User: The target is MsrA, a peptide methionine sulfoxide reductase from Betaproteobacteria: MVETTFLAGGCFWCLEAVFQRVRGVSRVQSGYMGGELAQPSYEKICSGRTGHAEVVCVHFDPAQVSFESLLEIFFAIHDPTTLNRQGHDIGSQYRSAVFAVGSQQLEQAQAFLQRLGQSGHYKDPIVTQLQLVTEAEFTGQAGITSKTFWPAEADHDNYFDRNPYQGYCMAVVRPKVEKAASLFADRLA
The starting design is a 67-residue minibinder: MDPELAKRFKKHMRAYFKERGIQITPRNFYMAFDYLEEKYEEDEEFVDFIEELQENFEDVLEFIEDL

Predicted complex (target, then binder):
């Protein structure tokens, strides 16, 4: 049975590249979520005024990879302490957030964030936003709201794999892929 | 660094972001590099300048701060 979750932690090229490589993840789809603007374009998102975060929609088999394992990877590859920013990418679209699908994911994320905050690993407070969403909400079946997921334009699909030598891919995306490979080699395909 | 190439580069970057109404971020700056390299592909000196600049991420960040 396939589960879905939504993770925001900076540029979705980075998140896509990492999560595509995780064993038990069957699909990763970049997009936008959290804002009120319907059918947003990349340029509109990049104004920083839509309220949307860049997210990846992750489809996974919980028998092969747990939601907690996805969270371990997620928090290892981004900085959850920088409000409305990821590294040098400044703007609310780059914020740290988890859109938990259903109450079980929400409870697991809450417990994970509590343990992470108590770990002493971070110098600053964790600012990751945590939201509960349902399938009817993220598909728009229950109406269009800030919980609706909008796929990104096709030009963004599999961007790192198609453009591994592009300057940002080399400077920012590749280091995150390499970090994930170093820390989680036994979980990657 | 060639001051005339740097001046030309900054002019094109300001125009790129103004035309699109988007925030200047490292990712969009590198996408602007891709755009300029394609648009001016016949100008080898300018393309070489752009390629050399983007090799050092800290240098790119400094240009972003200057815009």
């Amino acid at each position: 049975m396939v589960e879905t979750t939504f993770l925001a932690g900076g540029c979705f090229w980075c998140l896509e590249a990492v999560f595509q490589r995780v064993r038990g993840v069957s699909r990763v789809q970049s997009g936008y979520m959290g804002g009120e603007l319907a059918q947003p374009s990349y340029e509109k998102i990049c104004s920083g005024r839509t309220g949307h975060a860049e997210v990846v929609c992750v489809h996974f088999d919980p028998a092969q990879v747990s939601f907690e394992s996805l969270l371990e990877i997620f928090f290892a590859i981004h900085d959850p302490t920088t409000l409305n920013r990821q590294g040098h990418d400044i703007g609310s679209q780059y914020r740290s957030a988890v859109f938990a699908v259903g109450s079980q994911q929400l409870e697991q994320a809450q417990a994970f964030l509590q343990r992470l905050g108590q770990s002493g690993h971070y110098k600053d407070p964790i600012v990751t936003q945590l939201q509960l969403v349902t399938e009817a909400e993220f598909t728009g079946q229950a109406g269009i709201t800030s919980k609706t997921f909008w796929p990104a334009e096709a030009d963004h699909d599999n961007y790192f794999d198609r453009n591994p030598y592009q300057g940002y891919c080399m400077a920012v995306v590749r280091p995150k892929v390499e970090k994930a490979a170093s820390l989680f080699a036994d979980r990657l395909a | 660094m060639d001051p005339e190439l740097a001046k030309r580069f900054k002019k094109h970057m300001r125009a790129y972001f103004k035309e699109r109404g988007i925030q200047i971020t490292p990712r969009n700056f590198y996408m602007a590099f891709d755009y300029l390299e394609e648009k001016y592909e016949e100008d080898e000196e300018f393309v070489d300048f752009i390629e050399e600049l983007q090799e050092n991420f800290e240098d790119v960040l400094e240009f972003i701060e200057d815009l």
Where do they meet?

Model: The binder's second helix lies against target C11, W13, Y42 and Y168. The loop before it runs past target E43, C46, S47 and Y94, while the fourth helix meets target H88, A171 and V172. All structures and binding effects here are computed, and none has been checked by experiment. Each mutant is compared with the working design, the best so far, which is initially the starting sequence.

User: What do the binder swaps I22->V and L61->F do?

Model: Loop residue I22 rests against target E43 and C46, and L61, in the fourth helix, against target H88. Predicted affinity decreases. F61 still meets H88, but V22 misses C46 and binder F57 loses H88, so shorter reach and a disturbed neighbour may both contribute.

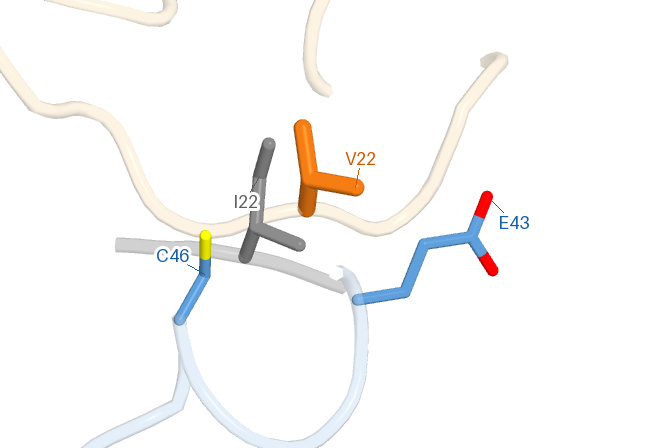
I22->V beside target E43 and C46, with the old side chain gray, the new one orange and target residues blue. Each close-up shows one of several predicted models, with close polar atoms joined by dashes; a bond that most other predictions lack is treated as absent in the text.

User: How about D34->L with F57->L?

Model: D34, in the second helix, hydrogen-bonds to target Q166, and F57, in the fourth, covers target H88, A171 and V172. The modelled interface deteriorates sharply. L34 touches target Y159 instead, and L57 retains only A171. Losing both a polar bond and a broad aromatic surface is the likely cost.

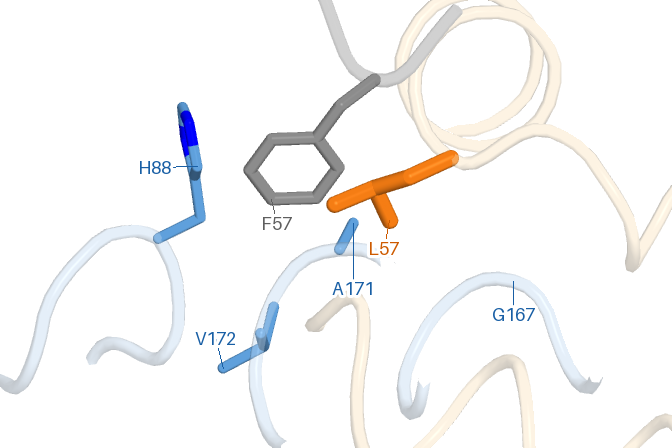
F57->L beside target H88, A171 and V172.

User: And N28->K with Q54->V?

Model: N28, in the second helix, touches and hydrogen-bonds to target Y42, while binder Q54, in the third, grazes target G167. This mutant is expected to be a much weaker binder. It cannot be placed reliably on the target, so no contacts explain the result.

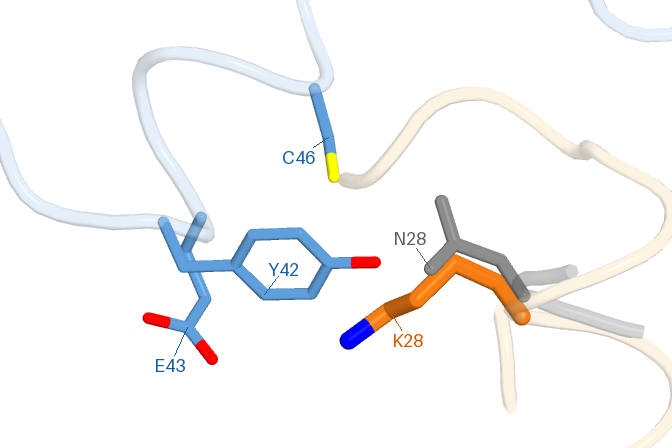
N28->K beside target Y42, E43 and C46.

User: What happens with P26->W and M31->I?

Model: Both sit in the second helix, P26 against target H88, D89 and Y168, and M31 against target W13 and Y42. Predicted affinity decreases steeply. I31 keeps its partners, and W26 adds a backbone bond to D89 and reaches target V172, which binder F57 loses. These contacts hardly explain the drop, though proline's fit at the helix start may matter.

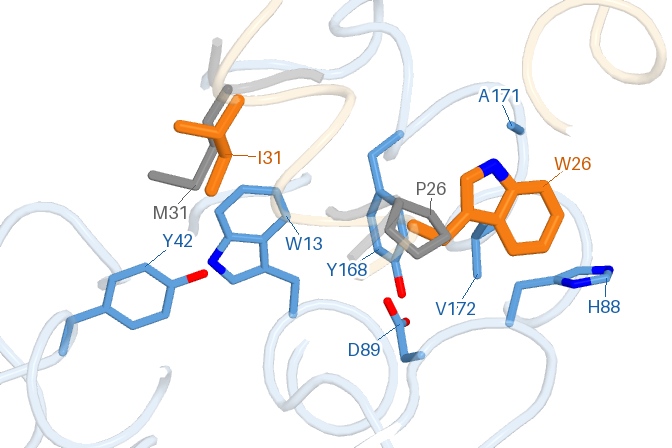
P26->W and M31->I among target W13, Y42, H88, D89 and Y168.

User: What about G21->A and F57->Q?

Model: Loop residue G21 skims target S47, and F57 covers target H88, A171 and V172. The modelled interface deteriorates. A21 finds no consistent partner, and Q57 only brushes A171 and V172, probably because a polar amide suits these nonpolar side chains poorly.

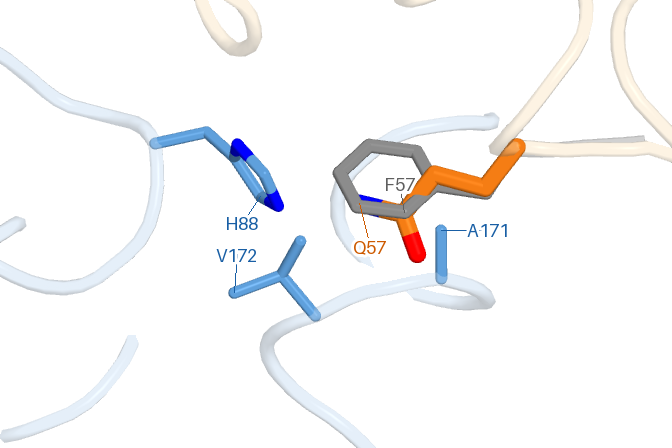
F57->Q beside target H88, A171 and V172.

User: Suppose the swaps are Q23->F and L61->Y.

Model: Loop residue Q23 makes a backbone-to-backbone hydrogen bond with target C46, touches S47 and bonds to Q93, while L61 meets target H88. Predicted affinity is about unchanged. F23 lies against C46 and S47 without those bonds, and Y61 keeps H88. Ring packing may offset the lost polar contacts.

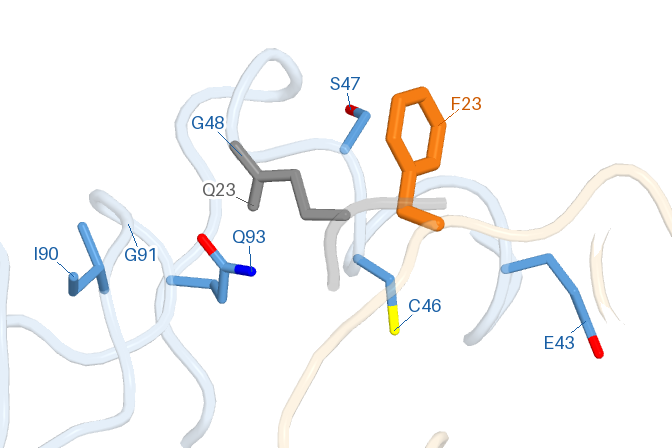
Q23->F beside target C46, S47 and Q93.

User: How does R27->S with L61->I fare?

Model: R27 reaches from the second helix to target C11, W13, Y42 and Y168, bonding to Y42 and Y94 and forming a salt bridge with target E54. L61 touches target H88. The modelled interface holds roughly level. I61 keeps H88, and binder S27 and T25 both bond to target D89 and Y94. That network may compensate for the lost salt bridge and for contacts shed by binder Q23.

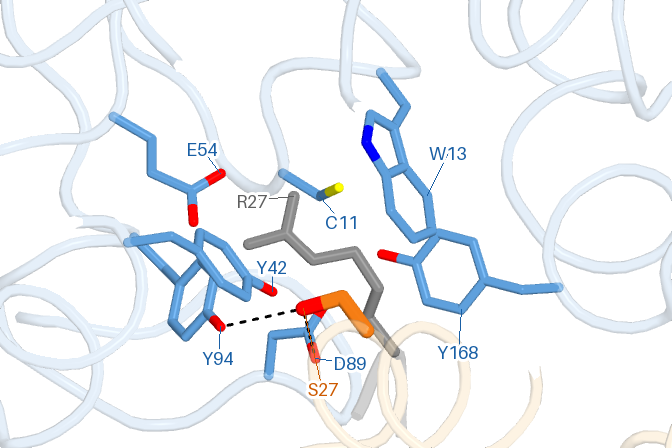
R27->S among target C11, E54, D89 and Y94.

User: And Q23->V with Y30->N?

Model: Q23 engages target C46, S47 and Q93, and Y30, in the second helix, lies over target G167 and Y168. A far weaker binder is expected. V23 only grazes C46, and N30 trades its packing for a bond to target Y159, apparently too little to offset the combined losses.

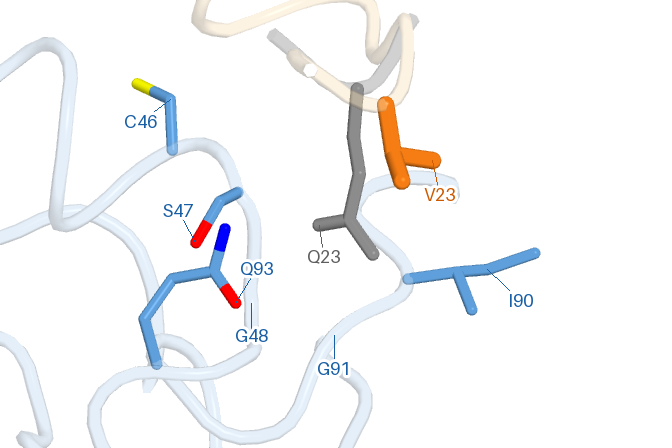
Q23->V beside target C46, S47 and Q93.

User: What follows from D34->N and L61->F?

Model: D34 bonds to target Q166, and L61 meets target H88. Predicted affinity decreases greatly. N34 merely skims target Y159 and Q166. F61 keeps H88, but binder F57 loses H88 and V172. Either the missing charge or crowding in the fourth helix could be responsible.

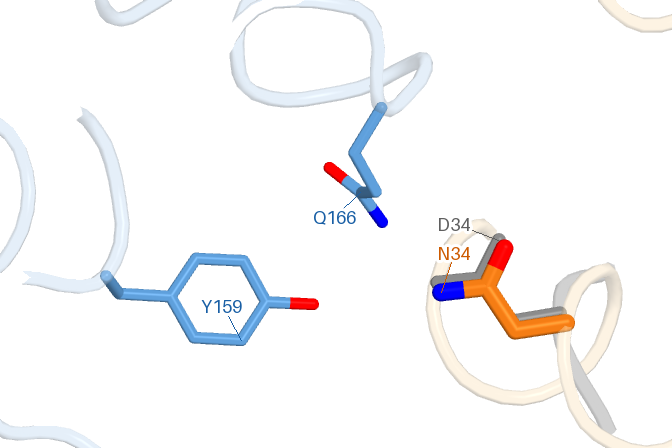
D34->N beside target Y159 and Q166.

User: What about T25->Y and Q54->N?

Model: Loop residue T25 touches target Y94, and Q54 brushes target G167. The modelled interface deteriorates. Y25 bonds to target C46, Q93 and Y94, and N54 to G167, but binder I22 loses target E43, and binder Q23 loses its C46 backbone bond and S47 contact. The bulky ring may gain its bonds by unseating the loop.

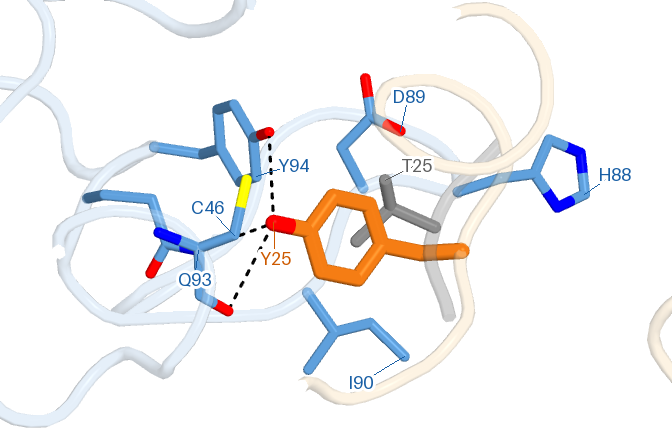
T25->Y among target C46, D89, Q93 and Y94.

User: And I22->M with R27->Q?

Model: I22 touches target E43 and C46, and R27 occupies the pocket around target C11, paired with target E54. Predicted affinity increases, and this mutant becomes the working design. M22 keeps both partners. Q27 retains the pocket contacts, hydrogen-bonds to target Y42, E54 and Y94, and adds a backbone bond to target D89, while binder T25 gains a bond to Y94. The shorter amide may fit better, although neither swap is tested alone.

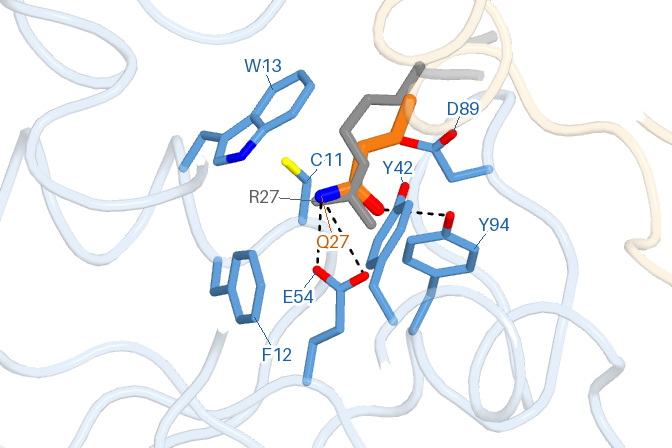
R27->Q among target C11, W13, Y42, E54, D89 and Y94.

User: From there, what do P26->L and L61->S do?

Model: P26 sits against target H88, D89 and Y168, and L61 also meets H88. The modelled interface deteriorates severely. L26 keeps H88 and Y168 and bonds to D89 through the backbone, but S61 scarcely reaches H88. Less cover for that histidine and the loss of proline's rigidity are plausible causes.

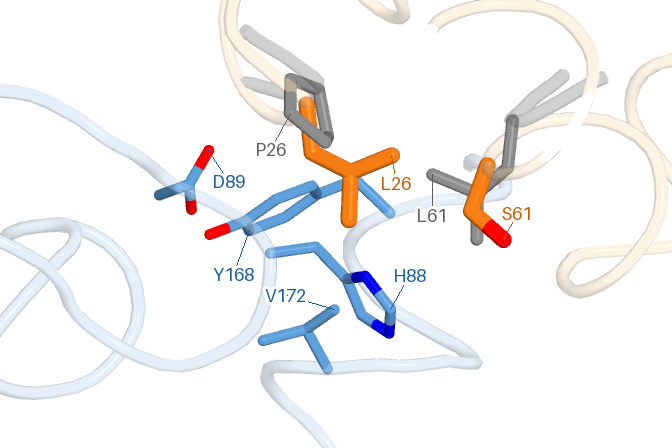
P26->L and L61->S around target H88, D89 and Y168.

User: How about R20->H and M31->Q?

Model: In the working design, first-helix R20 forms a salt bridge with target E43, and M31 contacts target W13, Y42 and H156. This mutant is expected to be a weaker binder. H20 hydrogen-bonds to E43, and Q31 keeps only W13, suggesting that the charge pair, the contact with the rings, or both are useful.

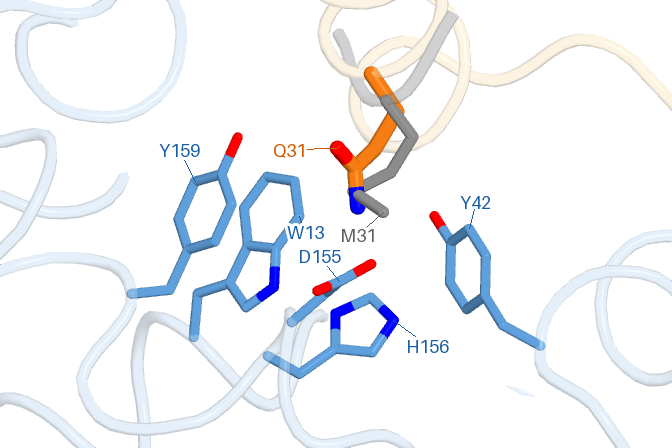
M31->Q beside target W13, Y42 and H156.

User: What happens with M31->R and D34->E?

Model: M31 meets those same three rings, and D34 now bonds to target Y159. The modelled interface improves, so both swaps join the working design. R31 keeps all three rings and adds a salt bridge to target D155, while E34 both bonds to and leans on Y159. Arginine's long stem probably stands in for methionine, and glutamate offers extra reach, but their contributions cannot be separated.

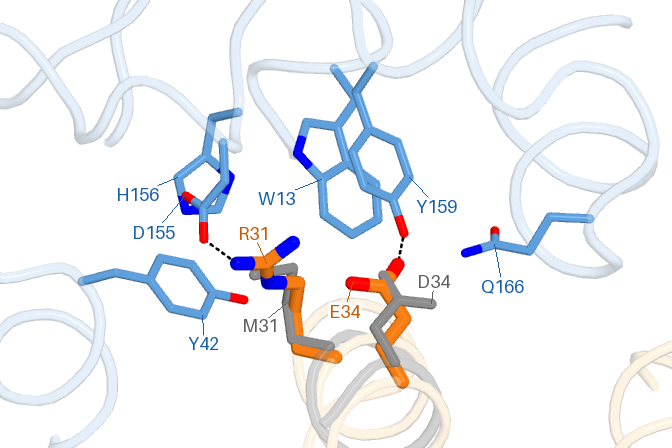
M31->R and D34->E among target W13, Y42, D155, H156 and Y159.

User: And Q23->V with E55->I?

Model: Q23 has its backbone bond to target C46 and touches S47, while third-helix E55 grazes target G167. Predicted affinity stays about the same, and neither swap is kept. V23 preserves the backbone bond, which needs no particular side chain, and I55 only skims target G167 and M170. This hints that Y30->N drove the earlier loss alongside Q23->V, though the surrounding sequence differs.

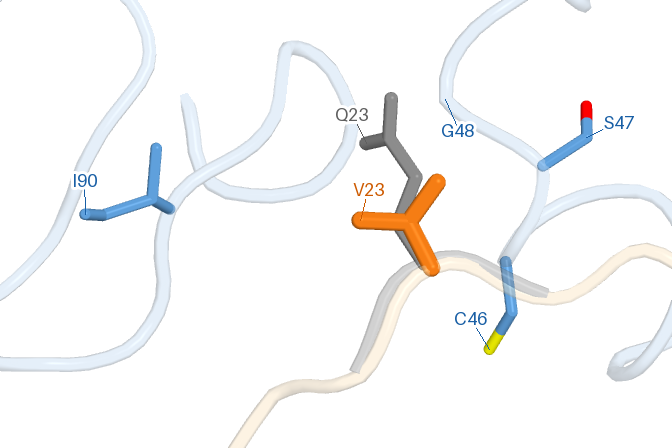
Q23->V beside target C46, S47 and G48.

User: What about Q23->N and Y30->F?

Model: Q23 contacts target C46 and S47, and Y30 lies over target Q166, G167 and Y168. Predicted affinity decreases. N23 bonds to the backbones of C46 and S47, F30 keeps all three partners, and binder Q54 loses a bond to G167. With so much preserved, the cause is unclear.

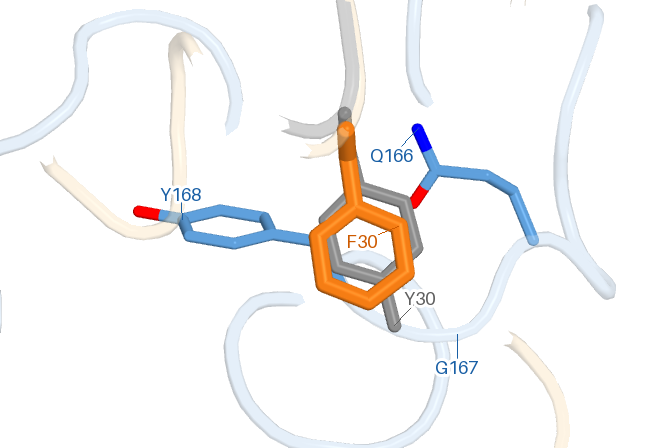
Y30->F beside target Q166, G167 and Y168.

User: How do Y30->R and E34->I fare?

Model: Y30 covers target Q166 through Y168, and E34 holds target Y159. The mutant is expected to be a much weaker binder. R30 bonds to target Y159 and N163 but leaves G167 and Y168, I34 has no stable partner, and binder R31 loses target W13 and H156. The new bonds seem unable to replace that packing.

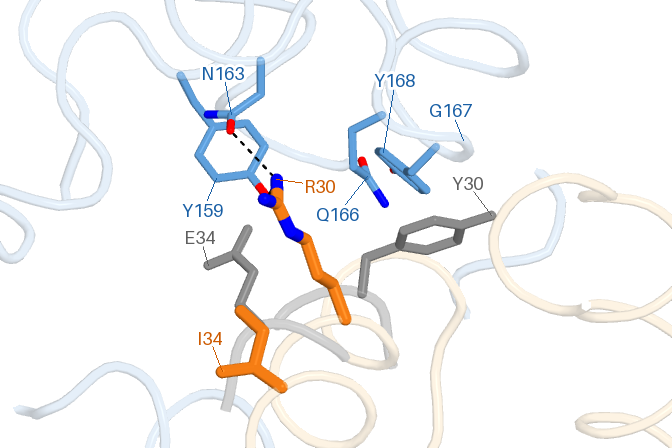
Y30->R and E34->I among target Y159, N163, Q166 and Y168.

User: And Q27->R with R31->H?

Model: Q27 bonds to target Y42, E54, D89 and Y94, while R31 touches target W13, Y42 and H156 and pairs with D155. The modelled interface deteriorates. R27 regains the E54 salt bridge but loses Y94, and H31 gains target Y159 and a bond to Y42 but gives up H156 and D155. Either trade could account for the decline.

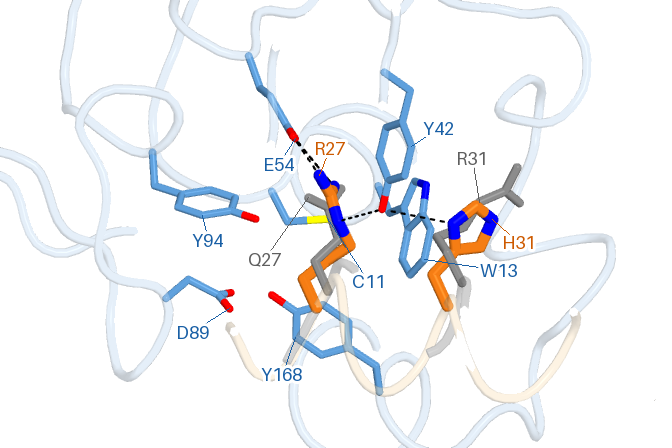
Q27->R and R31->H among target W13, Y42, E54 and Y94.

User: Which design comes out best overall?

Model: The working design carrying I22->M, R27->Q, M31->R and D34->E is expected to be a much stronger binder than the start, and its interface is predicted with confidence.
Its sequence is: MDPELAKRFKKHMRAYFKERGMQITPQNFYRAFEYLEEKYEEDEEFVDFIEELQENFEDVLEFIEDL

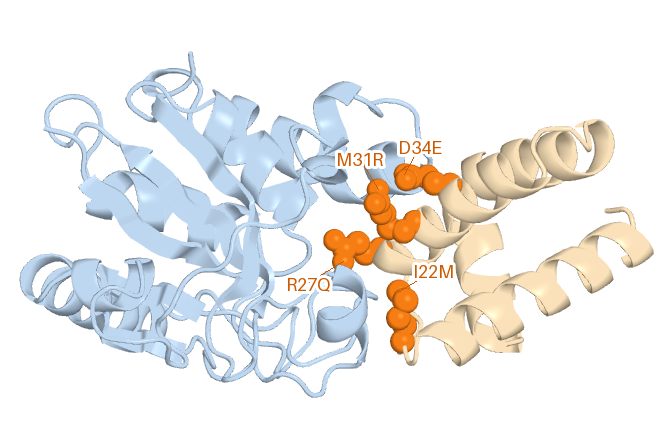
The whole final complex, with the target pale blue, the binder pale orange and side chains that differ from the start as orange spheres.

User: What does this target want from a binder?

Model: The predictions favor an interface carried by the binder's second helix, though paired swaps make each preference an inference. That helix does best with proline at 26 against target H88, D89 and Y168, glutamine at 27 bonding within the pocket of target Y42, E54 and Y94, and asparagine at 28 beside Y42. Further along, the favored residues are tyrosine at 30 over target G167 and Y168, arginine at 31 spanning the target's rings to D155, and glutamate at 34 against target Y159.

On the flanks, the models favor a positive charge at binder 20 for target E43, a long nonpolar side chain at 22, a compact residue at 25, an aromatic ring at 57 over target A171 and V172, and an aliphatic residue at 61 against target H88. Binder 23 appears more tolerant, since it bonds to target C46 through its backbone.

The predictions argue against bulky replacements at binder 25 or 26, removing the ring at 30 or 57, and removing the acid at 34. They also discourage chasing new hydrogen bonds at the expense of existing packing.